# Editing an antibody against a Fibrobacter glycosyl transferase

The surface this antibody covers is built from two helical stretches, the loops that follow them and a short strand. It mixes exposed leucines with histidines and charged side chains. The target is a family 2 glycosyl transferase from Fibrobacter, possibly just one domain of it, and the binder is an antibody Fv.

Target sequence: MISVCMATYNGAKFIREQLKSILLQLSLEDEVIISDDSSTDNTIEIIKSFHDHRIQLFEKKHHSFSHL

Starting heavy and light chains: VH: EVQLQQSGTVLARPGASVKMSCEASGYISTGDFVHWLKKRPGQGLEWIGTIATYNGKTSYNQRFKGKAKLTAVTSTSTAYMELSSLTNEDSAVYYCTREPLFDVSTTLEIYWGQGTTLTVSS VL: DIQMTQTTSSLSASLGDRVTISCRASQDIGERITWYQQKPDGTVKLLIYYADTLGSGVPSRFSGSGSGTDYSLTISNLEQEDVANYFCQQSKSFPFTFGGGTKLEIK

A model of the two together, with the target as the first chain:
Amino acid sequence: MISVCMATYNGAKFIREQLKSILLQLSLEDEVIISDDSSTDNTIEIIKSFHDHRIQLFEKKHHSFSHL
Amino acid sequence: EVQLQQSGTVLARPGASVKMSCEASGYISTGDFVHWLKKRPGQGLEWIGTIATYNGKTSYNQRFKGKAKLTAVTSTSTAYMELSSLTNEDSAVYYCTREPLFDVSTTLEIYWGQGTTLTVSS
Amino acid sequence: DIQMTQTTSSLSASLGDRVTISCRASQDIGERITWYQQKPDGTVKLLIYYADTLGSGVPSRFSGSGSGTDYSLTISNLEQEDVANYFCQQSKSFPFTFGGGTKLEIK
């Protein structure tokens, strides 16, 4: 079992091809753990649209003091 | 229109093997998951296993390891399941489902075959 | 194995009603749940995926909700064409497992 860890932030332009490339290399029992740093573009929507059971998406909440 | 056509009804004797098929038409995909399911009367659906058509890798429900063997032929868009050492407990309707993984826009579609009935009788 | 439980096996309702069908997982499935509709002729259609996202061409009177272990399918403004068997599937981990189904009838 292989676990691929990724961090994402406002990556909508690239995430589809990046995930596709990773998933093509994995076994059905492997996983991709994605930690999204509160993307404001379509990054999260695109990740969810894969509907691949190997993807484990975790969304981070912005701290109010660090976000403008 | 996407269609999944499964092979026809099978009548078999105990101890035999059967190979059933699931052919997709109406689209060309660079890869999908093909899932195989078992449905017996009075029971819920059981997942048998999955094959990734883009690399031929499989995962099996532990209950079906050694019973089922999944293969796929990309050039004909056809997935196969072979069941071996048949017993009466293998009598069921078997479904294939296909989930296109790549070149999918924003909406998921999961396609279902019509089912293949297997009857094992002595 | 993750067990999926639909405690209601059949449900009878009137046209225009709002019905809710529940599905409970034996452990947290992270919203990795799909709802299917199986019509009396045996054809199966994906209704909802990722707990609350509508499948292609699914009317907006269908909706999904839930998190953790507790999930629901809601049908608003019930129509005659909604007579079907409704079942859930978890896709969090292998083996994939299914609820036993809820058959919906119209009075």

Numbering runs sequentially along each chain, without an antibody numbering scheme. All structures and effects here come from comparing predicted interfaces, and none is measured. Each mutant is made from the best design so far and compared with it.

## Light R32Q

For light R32Q, the model expects binding to hold. In CDR-L1, Arg32 hydrogen-bonds to the target backbone at Asp52 and Ile55 and lies against His53. Glutamine bonds instead to target Gln56 and the His53 backbone, so a neutral polar group seems an adequate substitute. Arginine stays.

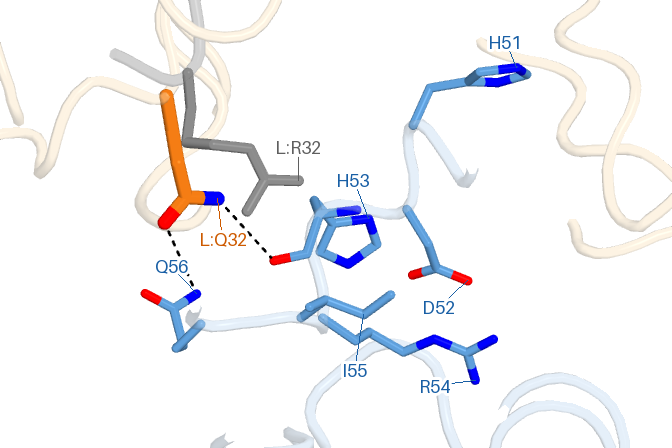
Light R32Q near target Asp52, His53, Ile55 and Gln56, with the old side chain gray, the new one orange and target residues blue. Dashes in these pictures mark polar contacts in a single prediction; the text counts only contacts that most of the models share.

## Heavy T50I, heavy L108Y and light S91H

This mutant combines heavy T50I and L108Y with light S91H; predicted binding is preserved. Heavy Ile50 still meets target Leu28, heavy Tyr108 still meets His51, and light His91 remains at the fringe of His53. The larger side chains find no new partners and are not kept.

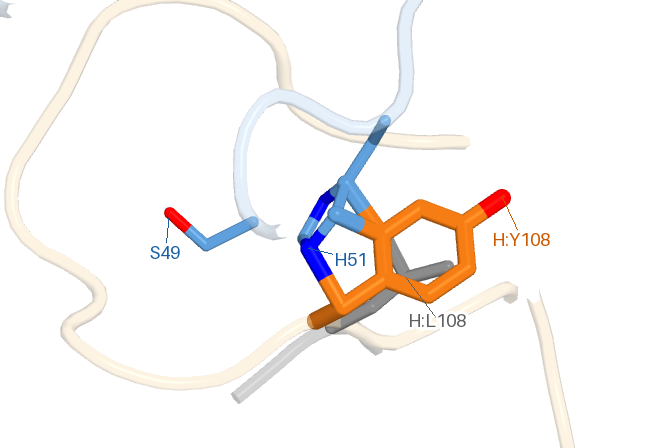
Heavy L108Y beside target Ser49 and His51.

## Light K92H

The predicted verdict on light K92H is unchanged binding. Lys92 in CDR-L3 hydrogen-bonds to target Gln56, whereas histidine makes no lasting contact. That bond appears dispensable, although a new backbone bond from heavy Asp103 to target Arg16 may compensate. Lysine stays.

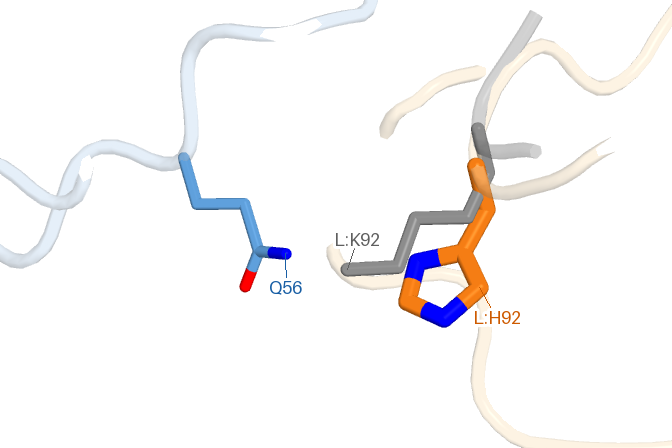
Light K92H beside target Gln56.

## Heavy F33P, S59G, S105D and L108V

Heavy F33P, S59G, S105D and L108V together: likely on par with the best design so far. Pro33 gives up the ring's contacts with target Leu28, Asp52 and His53, and Gly59 loses the bond to Glu29. Meanwhile Asp105 makes a backbone bond with target Arg16, and Val108 touches Ser49 as well as His51. Gains may balance losses, and none of the edits is kept.

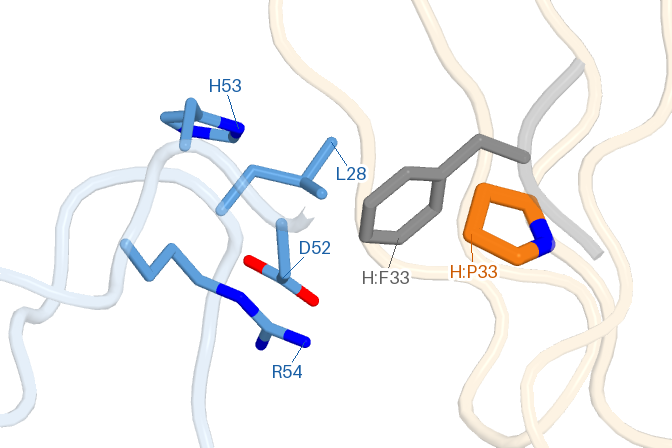
Heavy F33P near target Leu28, Asp52 and His53.

## Light R32H

Our model suggests that light R32H does not affect recognition of the target. Histidine retains arginine's bond to the target's Ile55 backbone but drops Asp52 and His53. As with glutamine, the long cationic side chain seems replaceable. The design stays as it is.

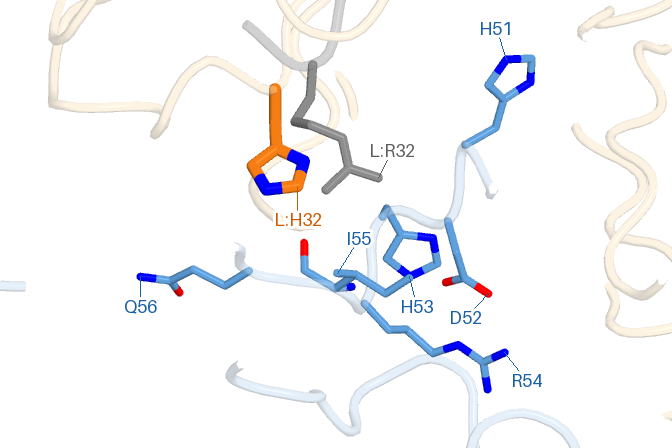
Light R32H near target Asp52, His53 and Ile55.

## Heavy N55Q

For heavy N55Q, the model expects binding to stay level. Asn55 in CDR-H2 only grazes target Leu24 and Leu26, while the longer glutamine reaches the Leu26 backbone. A new hydrogen bond may gain little when it merely replaces one to water. The edit is left behind.

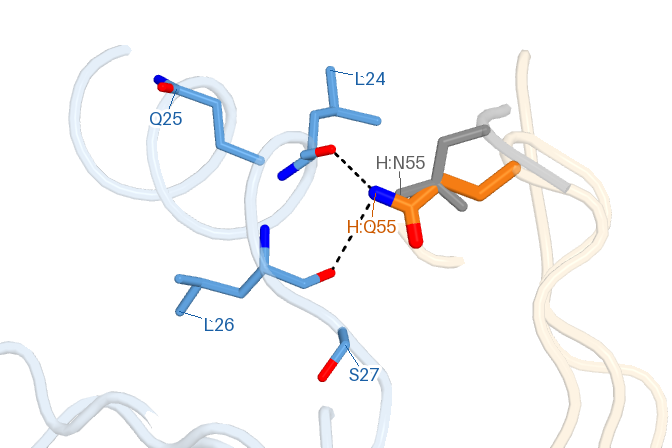
Heavy N55Q near target Leu24 and Leu26.

## Heavy E99N

The mutant is heavy E99N; predicted binding is enhanced. Glu99, at the base of CDR-H3, hardly reaches target Phe50 and His51. Asparagine rests against His51 and bonds to its backbone, while heavy Leu108 shifts from His51 to Ser49. An amide can donate hydrogen bonds and is easier to bury than a carboxylate, which may explain the gain. E99N is carried forward.

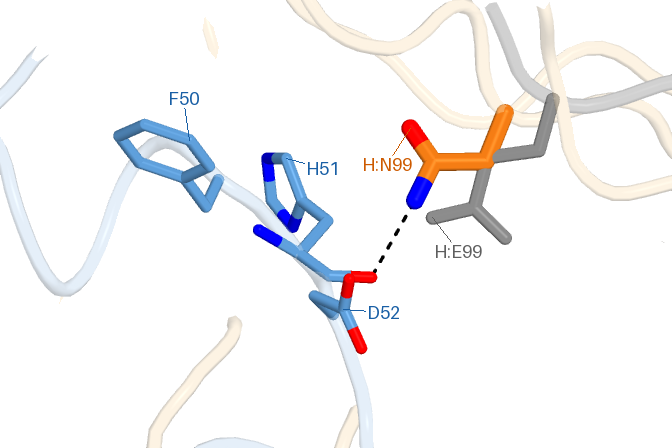
Heavy E99N near target Phe50, His51 and Asp52.

## Light S91L

The predicted verdict on light S91L is no change in binding. Leucine, like serine and histidine before it, only skirts target His53. This CDR-L3 position seems too marginal for these substitutions to matter, and serine stays.

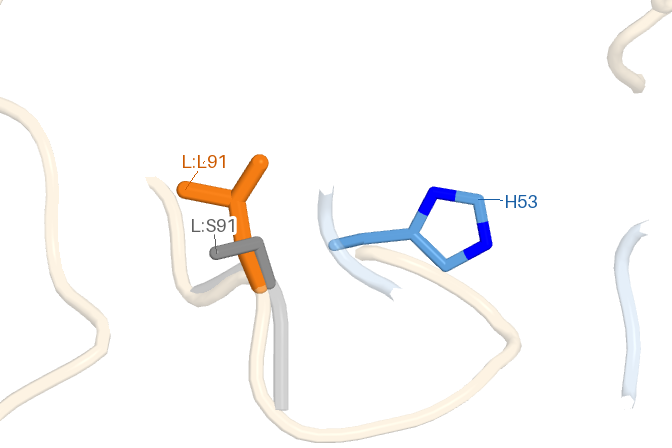
Light S91L beside target His53.

## Heavy F33L, heavy A52F and light G30N

Heavy F33L and A52F with light G30N: likely a far better binder than the best design so far. Heavy Leu33 keeps target Asp52 but releases Leu28 and His53. Heavy Phe52 lies against target Leu24, which alanine did not reach. Light Asn30 bonds to the target's Leu57 backbone, where glycine had no steady contact.

Nearby, heavy Thr30 engages target Lys20 and Leu24 as heavy Phe102 leaves them, and heavy Tyr54 loses its bond to Arg54. Covering an exposed leucine and pairing with the strand are both plausible gains, but the credit cannot be divided. All three edits are carried forward.

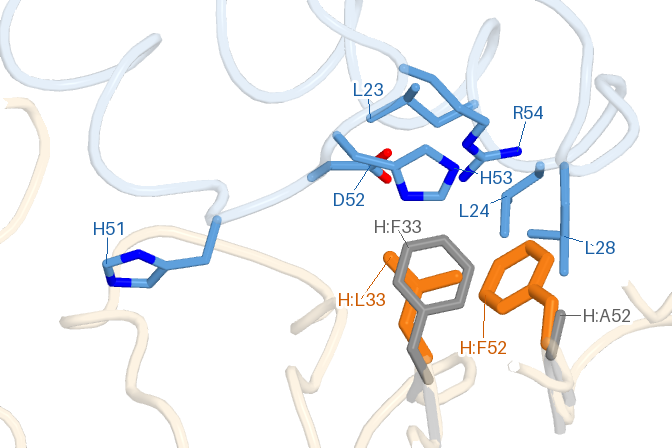
Heavy F33L and A52F near target Leu24, Leu28, Asp52 and His53.

## Heavy L101R with light N30Y, R32K and T53I

Our model suggests that heavy L101R with light N30Y, R32K and T53I severely hinders recognition. Beforehand, heavy Leu101 nestles among target Lys20, Leu24 and Phe50, light Asn30 and Arg32 bond to the strand's backbone, and light Thr53 brushes Lys48. The mutant cannot be placed reliably, so its contacts are unknown. Arginine in a greasy site beside a lysine is one suspect. The set is dropped.

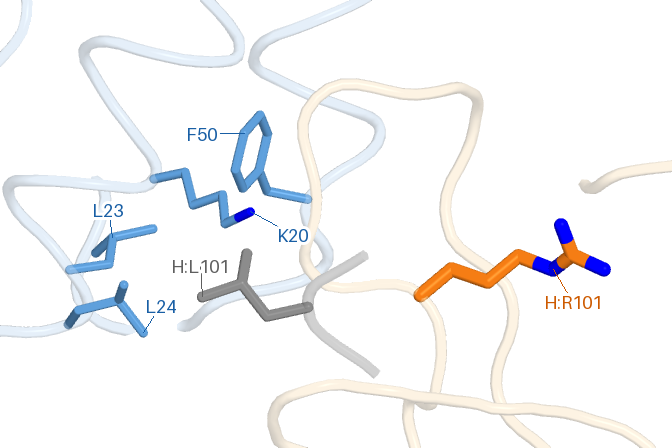
Heavy L101R, laid onto the earlier design's pose, near target Lys20, Leu24 and Phe50.

## Heavy K57D, D103T and T106L

For heavy K57D, D103T and T106L, the model expects binding to fall sharply. The antibody adopts a different pose. Asp57 meets target Ile2 and Ser3, where lysine touched Ser27, and Leu106 meets Phe14, where threonine brushed Arg16. Thr103 loses aspartate's salt bridge to target Lys20. That bridge may help hold the original orientation, though no edit is isolated. None is kept.

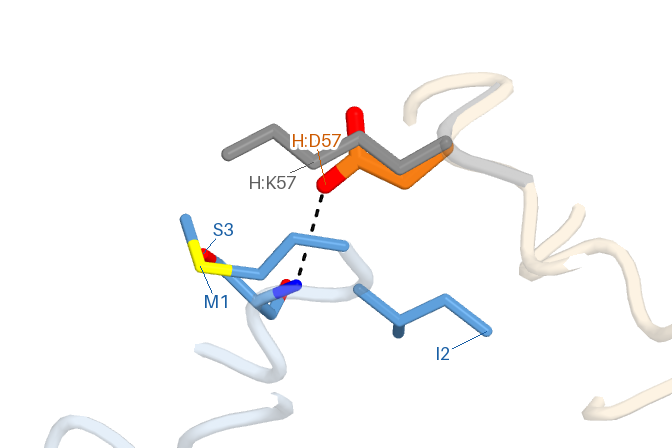
Heavy K57D near target Met1, Ile2 and Ser3, with the old binder laid onto the new pose.

## Heavy S59P with light Y49L and F96P

This mutant carries heavy S59P with light Y49L and F96P; predicted binding is greatly diminished. Originally heavy Ser59 meets target Leu28 and Glu29, light framework Tyr49 covers Lys48 and His51, and light Phe96 touches His53. No trustworthy pose emerges for the mutant. Losing the rings could uncover both histidines, and the prolines could distort the loops. The edits are discarded.

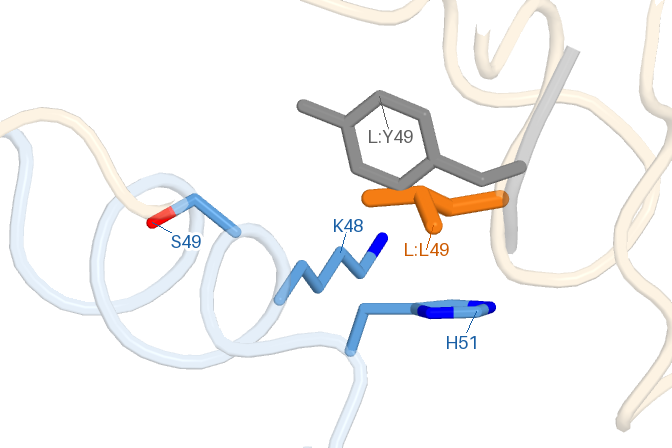
Light Y49L near target Lys48, Ser49 and His51.

## Light F94L

The predicted verdict on light F94L is reduced binding. Phe94 in CDR-L3 spans target Leu28 and His53, but leucine reaches only His53. Heavy Thr30 also loses its packing against target Lys20 and Leu24, so the smaller side chain may loosen the wider fit. Phenylalanine stays.

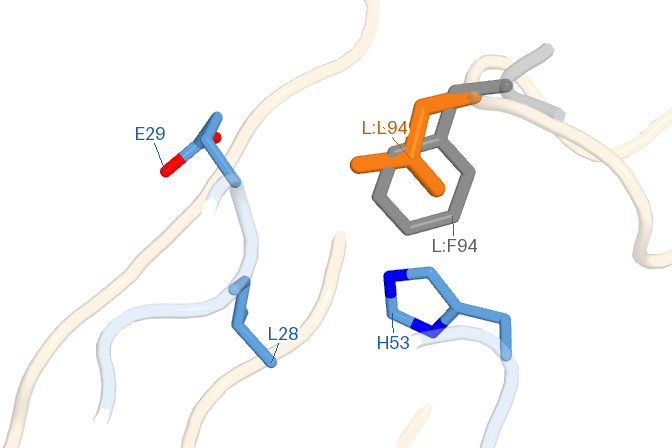
Light F94L near target Leu28 and His53.

## Heavy V104D, T106L and L108P with light R32Q

Heavy V104D, T106L and L108P with light R32Q: likely a better binder than the best design so far. Heavy Asp104, like valine, only grazes target Arg16, and heavy Leu106 has no stable partner. Heavy Pro108 keeps target Ser49 but loses Phe50. Light Gln32 gives up arginine's backbone bonds to target Ile55 and Leu57, while light Lys92 bonds to Gln56.

These contacts do not explain the gain. Proline may stiffen CDR-H3, or aspartate may favor the nearby arginine. All four edits are carried forward.

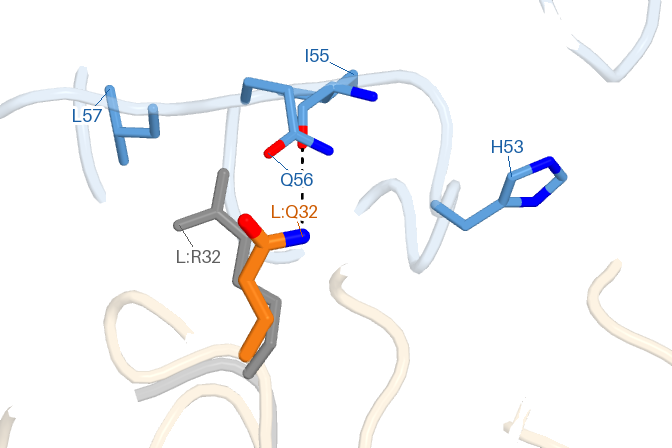
Light R32Q near target His53, Ile55, Gln56 and Leu57.

## Heavy K57D

Our model suggests that heavy K57D leaves recognition unaffected. Lysine hydrogen-bonds to target Ser27, whereas aspartate touches Ser27 and Leu28 and bonds to the Leu28 backbone. This loop apparently accepts either charge. Lysine stays.

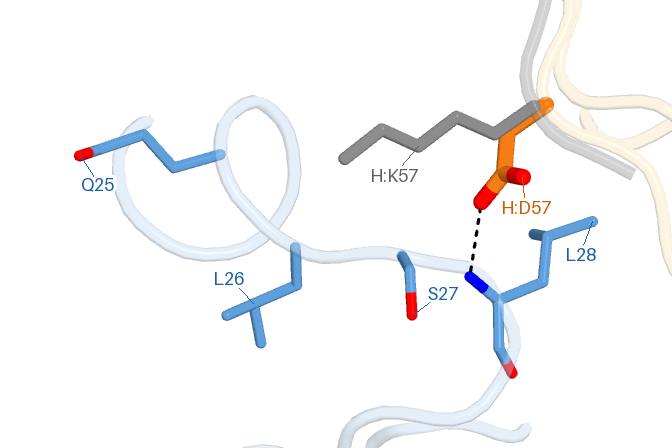
Heavy K57D beside target Ser27 and Leu28.

## Light Y50W

For light Y50W, the model expects binding to hold. Both rings lie against target Lys48 and Leu57, so tyrosine probably already covers the useful surface from CDR-L2. It is retained.

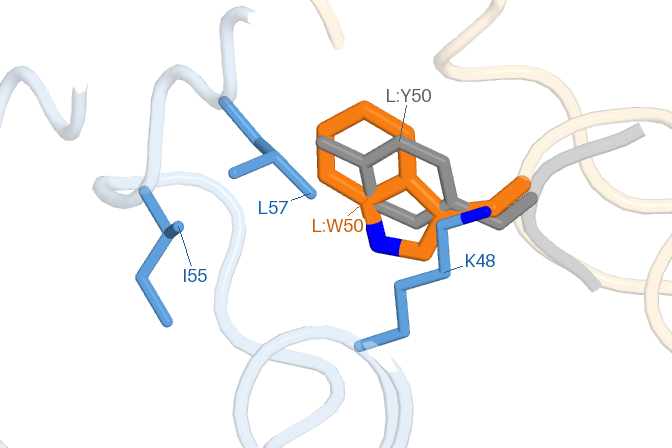
Light Y50W near target Lys48 and Leu57.

## Light F94L in the updated design

The mutant is again light F94L; predicted binding is diminished. Leucine once more keeps target His53 and loses Leu28. Heavy Thr30 leaves target Lys20 and Leu24, and heavy Phe102 takes its place, apparently without making up the loss. The edit is dropped.

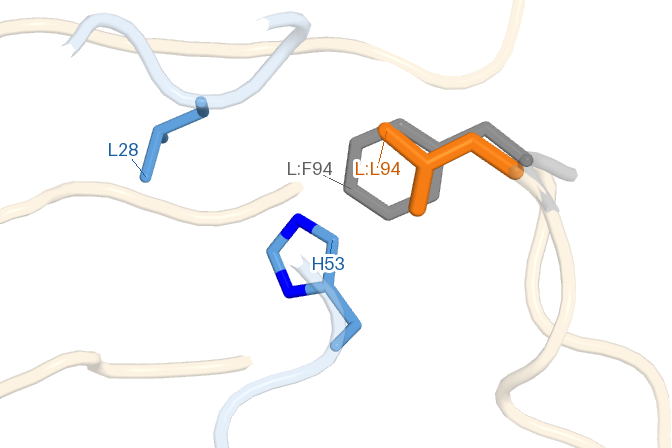
Light F94L beside target Leu28 and His53.

## Heavy K57D and D103T with light F94L

The predicted verdict on heavy K57D and D103T with light F94L is unchanged binding. Heavy Thr103 trades the salt bridge with target Lys20 for a backbone bond with Arg16. Light Leu94 again misses target Leu28, but heavy Asp57 bonds to its backbone and heavy Phe52 now touches it, which may compensate. The salt bridge thus appears nonessential in this setting. The set is not adopted.

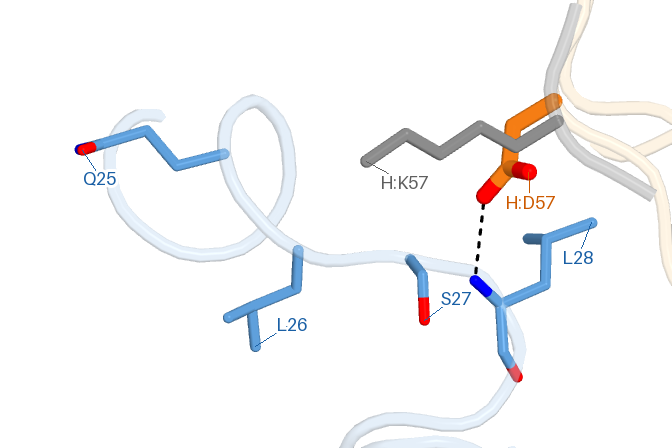
Heavy K57D near target Ser27 and Leu28.

## What the target wants from a binder

The best design overall carries heavy F33L, A52F, E99N, V104D, T106L and L108P with light G30N and R32Q. Its modelled interface is confident, and it is predicted to bind far better than the start.

Final sequences: VH: EVQLQQSGTVLARPGASVKMSCEASGYISTGDLVHWLKKRPGQGLEWIGTIFTYNGKTSYNQRFKGKAKLTAVTSTSTAYMELSSLTNEDSAVYYCTRNPLFDDSLTPEIYWGQGTTLTVSS VL: DIQMTQTTSSLSASLGDRVTISCRASQDINEQITWYQQKPDGTVKLLIYYADTLGSGVPSRFSGSGSGTDYSLTISNLEQEDVANYFCQQSKSFPFTFGGGTKLEIK

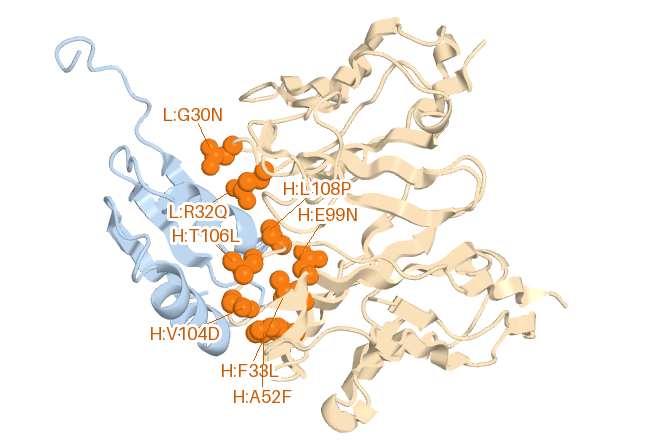
The final complex, with the target pale blue, the binder pale orange and the side chains that differ from the start as orange spheres.

The predictions favor nonpolar cover for the target's exposed leucines. Heavy Phe52, Tyr54 and Leu101 surround Leu24, and light Phe94 bridges Leu28 and His53. Light Tyr49 and Phe96 supply rings for the target's histidines, though their individual worth is untested.

Among polar groups, the predictions favor a small neutral amide at heavy 99, facing the target's His51 backbone. Light Asn30 plays a similar role at target Leu57, although it arrives with other edits. Heavy Thr30 and Asp103 meet target Lys20. Heavy 55 and 57 and light 32 and 92 tolerate the polar alternatives tried singly.

The predictions discourage shrinking light Phe94 to leucine without compensation, and they do not reward extra bulk at light 50 or 91. Arginine at heavy 101 and prolines at heavy 59 or light 96 deserve caution, though each is seen only in a combination that fares badly.